Scientist: The target is a putative PIN-family toxin from a toxin-antitoxin system of the Microgenomates group, and the binder is a nanobody, numbered sequentially rather than by an antibody scheme.

Target: MPSLKIFLDASVVLAGLASSTGGSRKILAAARDNKIKLLTTPFIIQEVVNHLQKLDIEPSQLETLLSRKTIHLMANPHEKIIEKFSKTSSDPNDAHVLAGASLSGAIALISLDKKHLLTPKVRKTLKPMLVKSPQRILEVGQKVKLTSTSAKC

Starting binder: DVQLVESGGGLVQPGGSLRLSCAASGFISSDDSMGWFRQAPGKEREFIGAILWGLGITFYAISEKGRFTISRDNSKNTLYLQMNSLRPEDTAVYYCAKRPTFFNLSAENWDYWGQGTLVTVSS

Co-folded model of the target and the binder:
Amino acid sequence: MPSLKIFLDASVVLAGLASSTGGSRKILAAARDNKIKLLTTPFIIQEVVNHLQKLDIEPSQLETLLSRKTIHLMANPHEKIIEKFSKTSSDPNDAHVLAGASLSGAIALISLDKKHLLTPKVRKTLKPMLVKSPQRILEVGQKVKLTSTSAKC
Amino acid sequence: DVQLVESGGGLVQPGGSLRLSCAASGFISSDDSMGWFRQAPGKEREFIGAILWGLGITFYAISEKGRFTISRDNSKNTLYLQMNSLRPEDTAVYYCAKRPTFFNLSAENWDYWGQGTLVTVSS
């Protein structure tokens, strides 16, 4: 029953709600099928909520993800931990994301934010956690499965 | 089975501030949404914003972003609306509401309502 844990930011939630295709949608489907465990925080869900109206996304779609446990909520990181990351990262607005990811026990933080999260600085800060797009995480998973299957055969 | 009572309305000058309270009698579940609507004379009831009671996640109508703040005090079973930089067009009866699930922008999807409190913004 234990699945690999993946921490996601608001961009992935919004992209998965906005489109029936793409890497973010596939990540949500994998979680719905219990193949992975998706984690996020109430701070990140607040960011999602702030964008629903302008993206024409019905709040009930987000409610469905949370009520069905497609996405699991962990506690928000404490302010002192957030402050630690605001001092070590280049963008203090992302500090709560980094803090949440670091406390989640996830193997990866996934994001579509190429400017602020998919950066060498964030990857260095969160090592050994992977920091990848949804599509890149899916490609890594496929590569690992293919390598493992070939070795057995 | 829950009663909602708004208070804090009154007369205020443009640019002023008011804090509205909504006291709930009865149980508020962590999964409940509570929110604020307003109704100006001759207009339909307009969604202002809401809070998910347990998580504290807030949602605001785009037009109200930045001037109004929703909060709650779980120990007092009370919802608040802080209104700043008030304008004459904010004159309305303000209603507190509750529903047992995620918030919704449409008034007819809310189950419990208070009686309303009048806010008048006039110079």
């Amino acid at each position: 029953m234990p699945s690999l844990k993946i921490f996601l930011d608001a961009s992935v939630v919004l992209a998965g709600l906005a489109s029936s295709t793409g890497g973010s949608r596939k990540i949500l489907a994998a979680a719905r099928d219990n193949k992975i465990k998706l984690l996020t925080t109430p701070f990140i869900i607040q960011e999602v909520v702030n964008h629903l109206q302008k993206l024409d996304i019905e709040p009930s779609q987000l409610e469905t993800l949370l009520s069905r446990k497609t996405i699991h909520l962990m506690a928000n990181p404490h302010e002192k931990i957030i402050e630690k990351f605001s001092k070590t990262s280049s963008d203090p607005n992302d500090a709560h994301v980094l803090a949440g990811a670091s406390l989640s026990g996830a193997i990866a933080l996934i994001s579509l934010d190429k400017k602020h999260l998919l950066t060498p600085k964030v990857r260095k800060t969160l090592k050994p956690m992977l920091v990848k797009s949804p599509q890149r995480i899916l490609e890594v998973g496929q590569k690992v499965k293919l390598t493992s299957t070939s070795a057995k055969c | 089975d829950v009663q909602l009572v708004e208070s804090g309305g009154g007369l205020v000058q443009p640019g002023g501030s008011l804090r509205l309270s909504c006291a709930a009698s009865g149980f508020i579940s962590s999964d409940d949404s509570m929110g604020w609507f307003r109704q100006a004379p001759g207009k339909e009831r307009e969604f202002i914003g809401a809070i998910l009671w347990g998580l504290g996640i807030t949602f605001y109508a785009i037009s109200e972003k930045g001037r109004f703040t929703i909060s709650r005090d779980n120990s007092k079973n009370t919802l608040y609306l802080q209104m700043n930089s008030l304008r004459p067009e904010d004159t309305a009866v303000y209603y507190c509401a509750k529903r047992p699930t995620f918030f919704n922008l449409s008034a007819e999807n809310w189950d419990y309502w208070g009686q309303g409190t009048l806010v008048t913004v006039s110079s």

Where does the binder sit?

Colleague: Its CDR2 and CDR3 loops meet a mostly helical surface, roughly target Pro42 to Leu66, with a loop at Asp56 to Glu58. Every structure and binding outcome here is computed, not measured.

Scientist: Binder Phe102 rests against target Pro59, Leu62 and Glu63, with a backbone hydrogen bond to Glu63. Is the binder improved by Phe102Trp?

Colleague: It appears so: predicted binding improves, and this becomes the parent sequence. Trp102 loses the Pro59 contact and hydrogen bond but reaches target Val49 and Leu66, probably covering more hydrophobic surface.

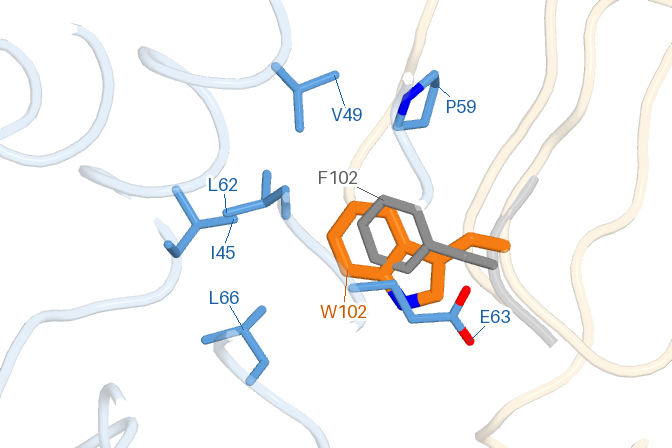
Phe102Trp, old side chain gray and new orange, with target residues including Val49, Leu62 and Leu66 in blue. Throughout, dashed lines are the polar contacts of just the one model drawn; some don't hold up in repeat predictions, and the text doesn't count them.

Scientist: Beside Trp102, binder Phe103 contacts target Val49 and Pro59. If the parent sequence acquires Trp102Tyr/Phe103Ile, which way does binding move?

Colleague: Sharply downward, the model predicts, with no reliable placement. Shrinking both side chains may leave the hydrophobic patch poorly filled.

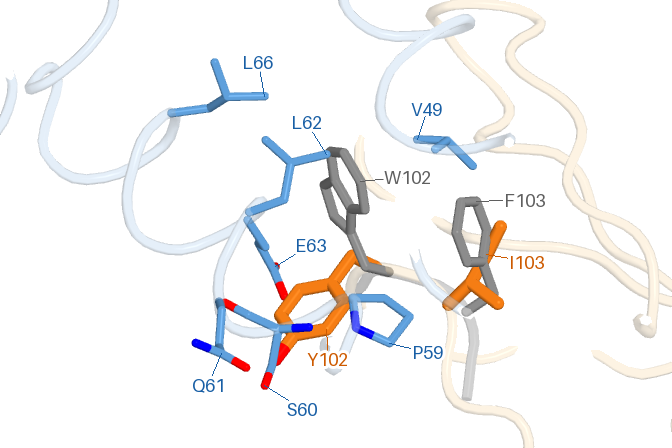
Trp102Tyr/Phe103Ile overlaid on the parent pose, near target Val49, Pro59 and Leu62.

Scientist: In CDR2, Ile57 lies against target Ile45, Gln46 and Val49. Is Ile57Val likely to hurt?

Colleague: Yes, predicted binding suffers badly, and the docking becomes uncertain. Valine is only one carbon smaller, which suggests a very close fit here.

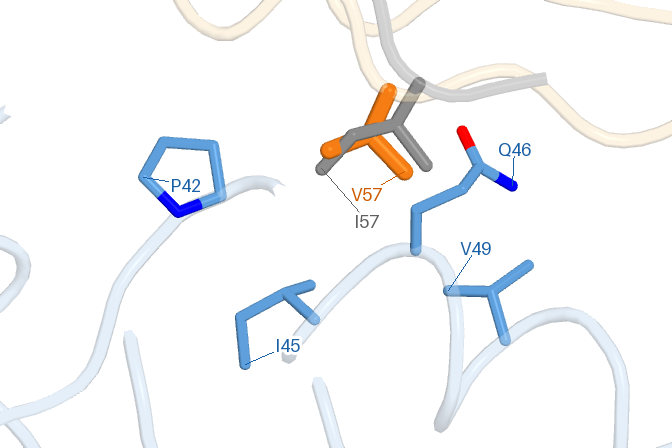
Ile57Val with target Pro42, Ile45, Gln46 and Val49.

Scientist: Binder Trp102 covers target Val49, Leu62, Glu63 and Leu66. Is Trp102Lys an improvement?

Colleague: It appears not; modelled binding is far worse, with no dependable complex. Lysine could pair with Glu63, but its charge probably suits the hydrophobic neighbours poorly.

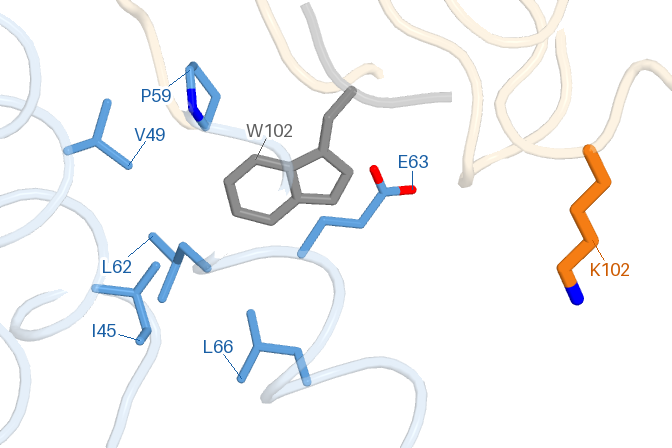
Trp102Lys overlaid on the parent pose, near target Leu62, Glu63 and Leu66.

Scientist: Leu55Gly/Trp102Arg/Phe103Lys replaces both those CDR3 aromatics and a CDR2 leucine that grazes target Pro42 and Leu73. Where would binding go?

Colleague: Far down, by prediction, and the mutant has no clear orientation. Putting positive charges over the hydrophobic patch is a plausible cause, though the substitutions aren't separated.

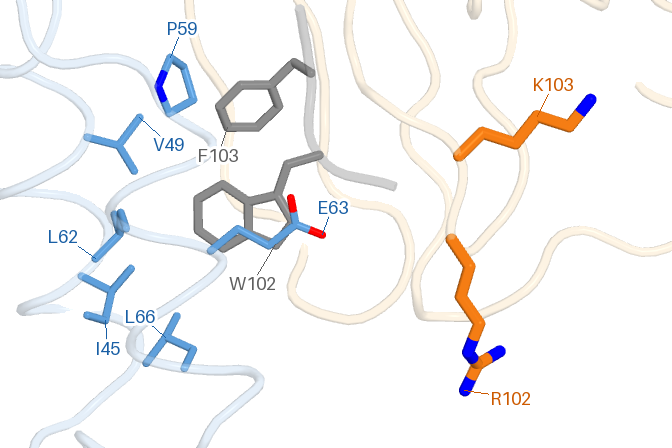
Trp102Arg/Phe103Lys overlaid on the parent pose, near target Val49, Pro59 and Leu62.

Scientist: Would Trp102Ala, cutting the ring over target Leu62 and Leu66 back to a methyl group, harm the interaction?

Colleague: Yes, a large loss is expected, with no trustworthy arrangement. Alanine adds no charge, so losing the ring's bulk seems damaging in itself.

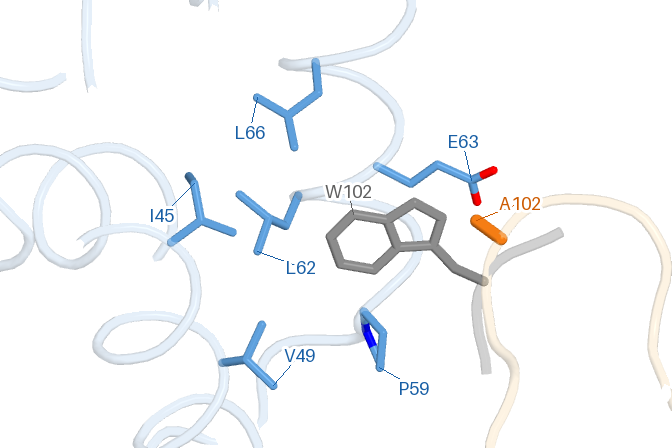
Trp102Ala overlaid on the parent pose, near target Val49, Leu62 and Leu66.

Scientist: Does Phe103Asp, replacing the ring against target Val49 and Pro59, improve the binder?

Colleague: Apparently not; predicted binding falls steeply and the placement is unresolved. A carboxylate is probably costly to bury against those nonpolar residues.

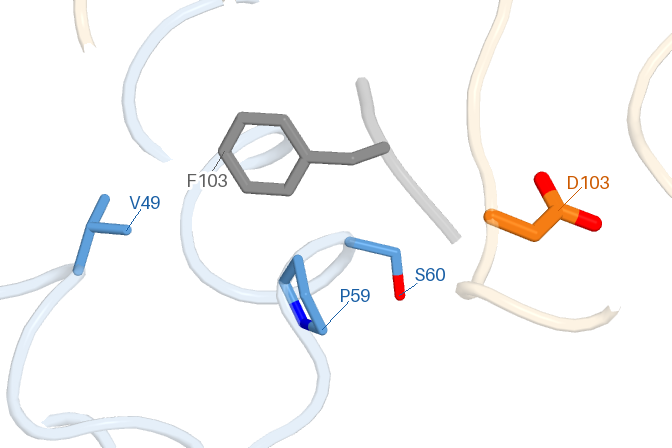
Phe103Asp overlaid on the parent pose, near target Val49, Pro59 and Ser60.

Scientist: Binder Gly54 has no steady partner, Thr58 makes a backbone hydrogen bond to target Gln46, and Trp102 covers the hydrophobic patch. Which direction does Gly54Asp/Thr58Ile/Trp102Arg take binding?

Colleague: Strongly downward in the model, without a credible complex. Losing the ring could suffice, so this says little about the other substitutions.

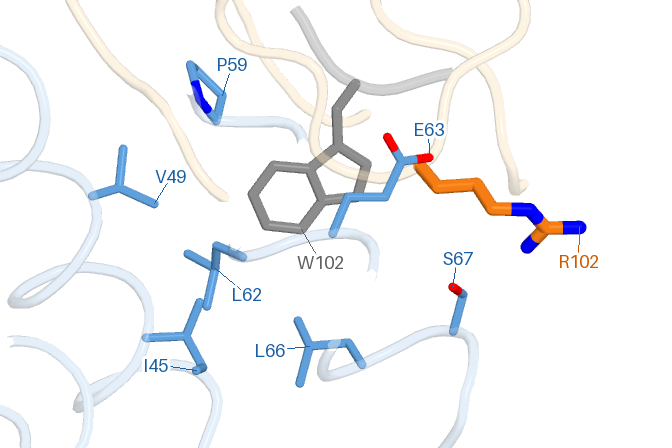
Trp102Arg overlaid on the parent pose, near target Leu62, Glu63 and Leu66.

Scientist: In CDR3, Thr101 brushes target Glu63 and Ser106 makes no lasting contact. Is Thr101Gly/Ser106Lys likely to hurt?

Colleague: No, it is predicted to help, and both substitutions enter the parent sequence. Gly101 still only brushes Glu63 and Lys106 has no steady partner, so the contacts don't explain the gain.

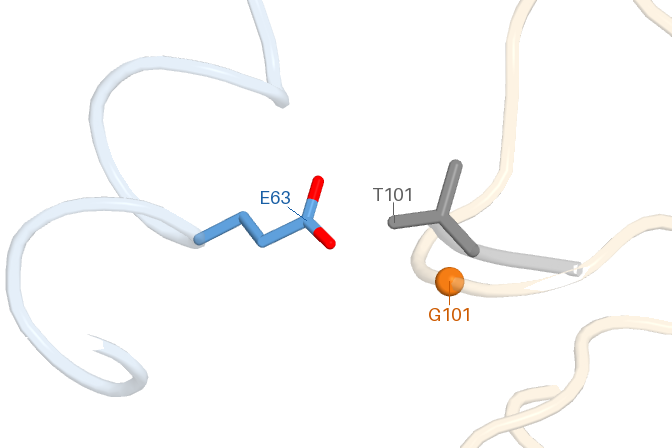
Thr101Gly beside target Glu63.

Scientist: Binder Ile57 sits on target Ile45, Gln46 and Val49, Thr58 hydrogen-bonds to Gln46, and Leu105 skims target Gln53. Is Ile57Arg/Thr58Leu/Leu105Ile better?

Colleague: It appears not; computed binding is much worse, with no settled position. Arginine may fit the nonpolar surface badly, and Leu58 lacks threonine's hydrogen-bonding hydroxyl.

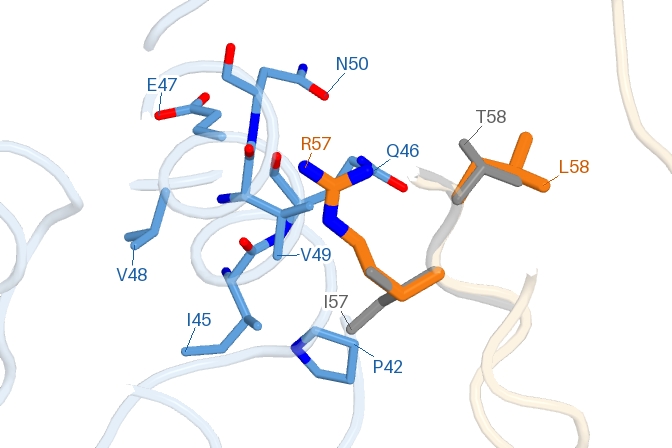
Ile57Arg/Thr58Leu overlaid on the parent pose, near target Ile45, Gln46 and Val49.

Scientist: In CDR2, Leu55 contacts target Leu73, while Phe59 contacts target Val49 and Gln53. With Leu55Ile/Phe59Val, how would binding move?

Colleague: Well downward, the prediction says, although the mutant still docks. Ile55 shifts to target Pro42 and Val59 keeps only Val49. Binder Tyr60 gains a backbone hydrogen bond to Gln53, but Ile57 loses target Gln46. Removing the ring may loosen CDR2, though Ile55 could contribute.

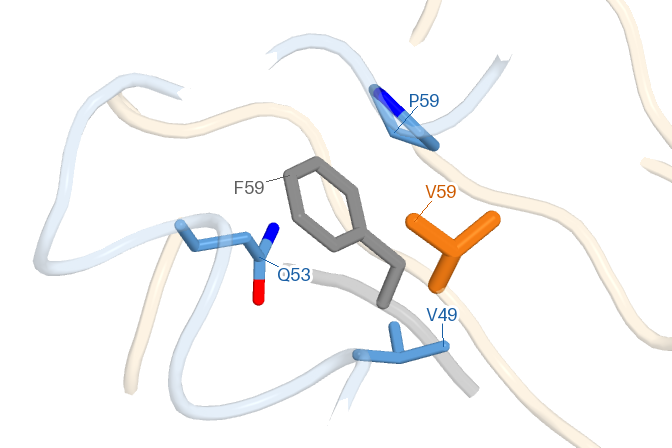
Phe59Val with target Val49, Gln53 and Pro59.

Scientist: Ser30 in CDR1 and Lys106 in CDR3 lack steady contacts, while Trp102 covers its patch and now makes a backbone hydrogen bond to target Glu63. Would Ser30Asp/Trp102Arg/Lys106Ser do harm?

Colleague: Yes, severe harm is predicted, and the docking is unreliable. Every mutant with Arg102 so far fares this way, which implicates it, although it never comes alone.

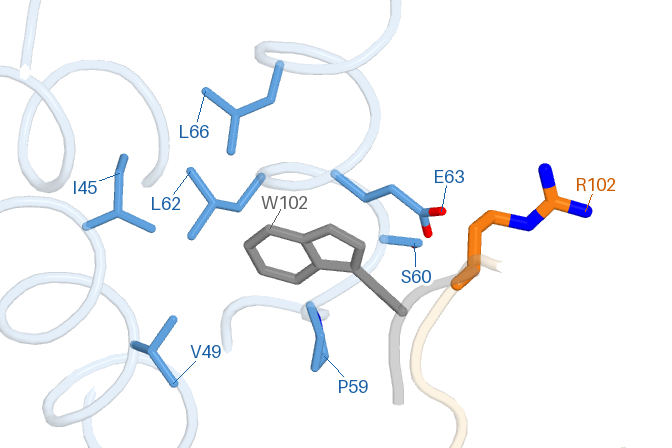
Trp102Arg overlaid on the parent pose, near target Val49, Leu62 and Glu63.

Scientist: Leu55Ile/Ile57Gly/Phe103Trp changes the binder's contacts with target Leu73, the helix around Gln46, and Val49 and Pro59, respectively. Does it improve things?

Colleague: Seemingly not; expected binding drops heavily, with no convincing placement. Since even valine falls short at 57, glycine probably leaves a gap, which obscures any effect of Trp103.

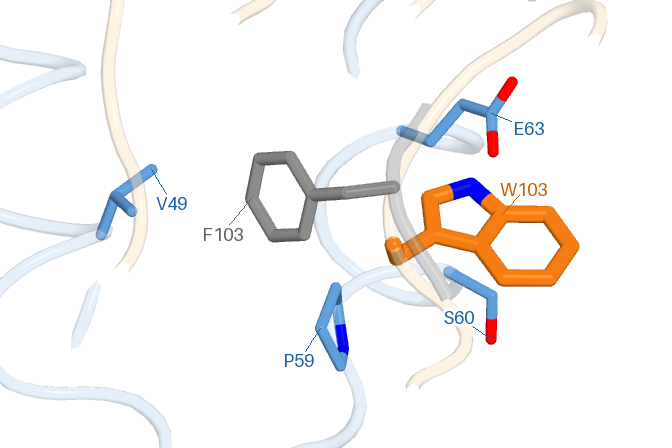
Phe103Trp overlaid on the parent pose, near target Val49, Pro59 and Ser60.

Scientist: Binder Gly56 lightly touches target Gln46, beside Ile57 on the same helical face. Supposing the parent sequence acquires Gly56Leu/Ile57Phe, where does binding head?

Colleague: Far lower in the model, and no well-defined complex forms. The added bulk may crowd the loop against the helix.

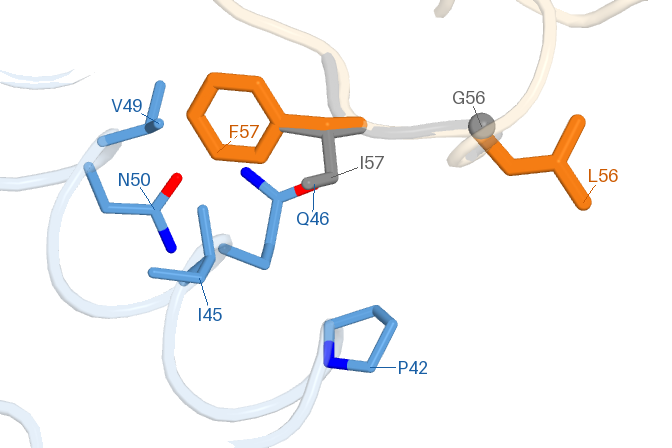
Gly56Leu/Ile57Phe overlaid on the parent pose, near target Ile45, Gln46 and Val49.

Scientist: Leu55Asp/Thr58Val/Phe103Leu alters the residues facing target Leu73, Gln46, and Val49 and Pro59, respectively. Is it likely to weaken the interaction?

Colleague: Yes, greatly, by prediction, leaving the binder's position uncertain. Valine cannot make a side-chain hydrogen bond and aspartate puts charge at a nonpolar contact, but no single cause is isolated.

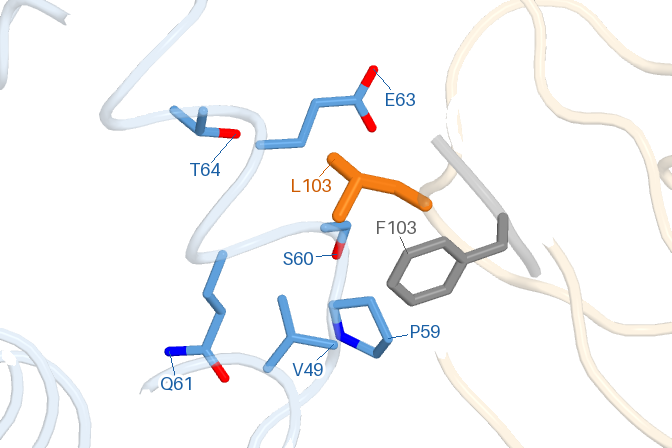
Phe103Leu overlaid on the parent pose, near target Val49, Pro59 and Ser60.

Scientist: In CDR3, Asn104 and Trp110 have no steady partners, and Leu105 just reaches target Gln53. Is the binder improved by Asn104Thr/Leu105Lys/Trp110Tyr?

Colleague: It appears so; modelled binding rises, and all three join the parent sequence. Lys105 forms a salt bridge with target Asp56, and binder Tyr60 gains a backbone hydrogen bond to Gln53. Thr104 and Tyr110 make no steady contact, so charge pairing is the likeliest reason, though unproven.

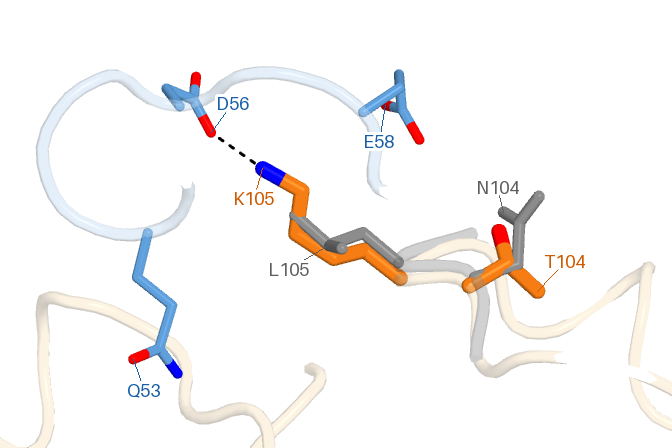
Asn104Thr/Leu105Lys with target Gln53, Asp56 and Glu58.

Scientist: Binder Leu55 meets target Leu73, Trp102 spans target Val49, Pro59, Leu62, Glu63 and Leu66, and Phe103 now touches only Pro59. Which way would Leu55Ala/Trp102Phe/Phe103Leu move binding?

Colleague: Upward, the model predicts, and the mutant is kept. Ala55 meets target Pro42. Phe102 loses the backbone hydrogen bond to Glu63 but covers the same residues plus target Ile45. Leu103 contacts Val49 and Pro59 and hydrogen-bonds to target Ser60, backbone to backbone. Elsewhere, binder Phe59 reaches target Leu52, binder Arg99 forms a salt bridge with Glu63, and binder Lys105 hydrogen-bonds to target Asp56's backbone. Since tryptophan beats phenylalanine in the starting background, the smaller side chains may work together, letting the loops settle closer.

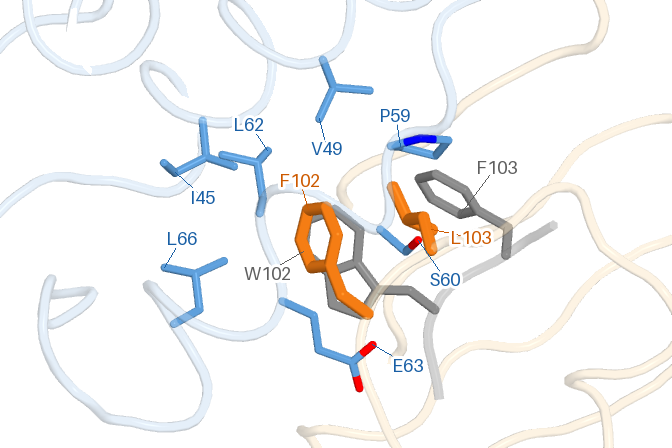
Trp102Phe/Phe103Leu with target Ile45, Val49, Pro59, Ser60 and Leu62.

Scientist: Which design is best overall?

Colleague: That last mutant, predicted to bind far better than the start, with a confidently modelled interface. It carries Leu55Ala/Thr101Gly/Phe103Leu/Asn104Thr/Leu105Lys/Ser106Lys/Trp110Tyr.

Final binder: DVQLVESGGGLVQPGGSLRLSCAASGFISSDDSMGWFRQAPGKEREFIGAILWGAGITFYAISEKGRFTISRDNSKNTLYLQMNSLRPEDTAVYYCAKRPGFLTKKAENYDYWGQGTLVTVSS

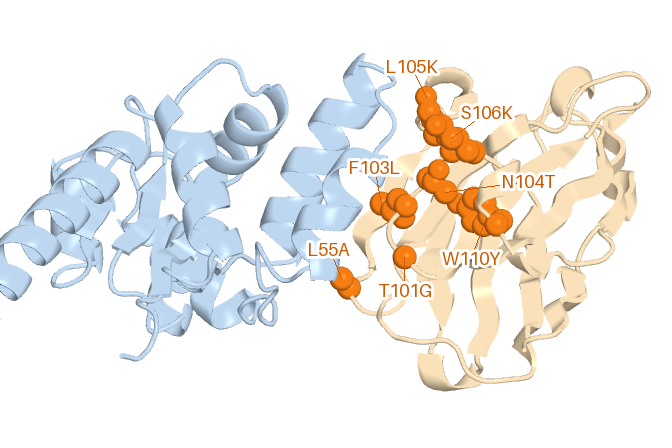
The final complex, target pale blue and binder pale orange, with side chains that differ from the start as orange spheres.

Scientist: What does this target want from a binder?

Colleague: The predictions favor a closely fitted hydrophobic centre over target Ile45, Val49, Pro59, Leu62 and Leu66. On the binder, that means isoleucine at 57, phenylalanine or tryptophan at 102, probably phenylalanine at 59, and phenylalanine or, with suitable neighbours, leucine at 103.

Around that centre they favor polar partners: binder Thr58 for target Gln46, the Tyr60 backbone for Gln53, Arg99 for Glu63, and Lys105 for Asp56. Binder residues 104 to 106 also meet target Glu58 in the final model.

They disfavor charge at 102 or 103, removing the ring at 102, and resizing Ile57. Replacing Thr58 with a nonpolar residue also looks risky, though that evidence comes only from combined substitutions.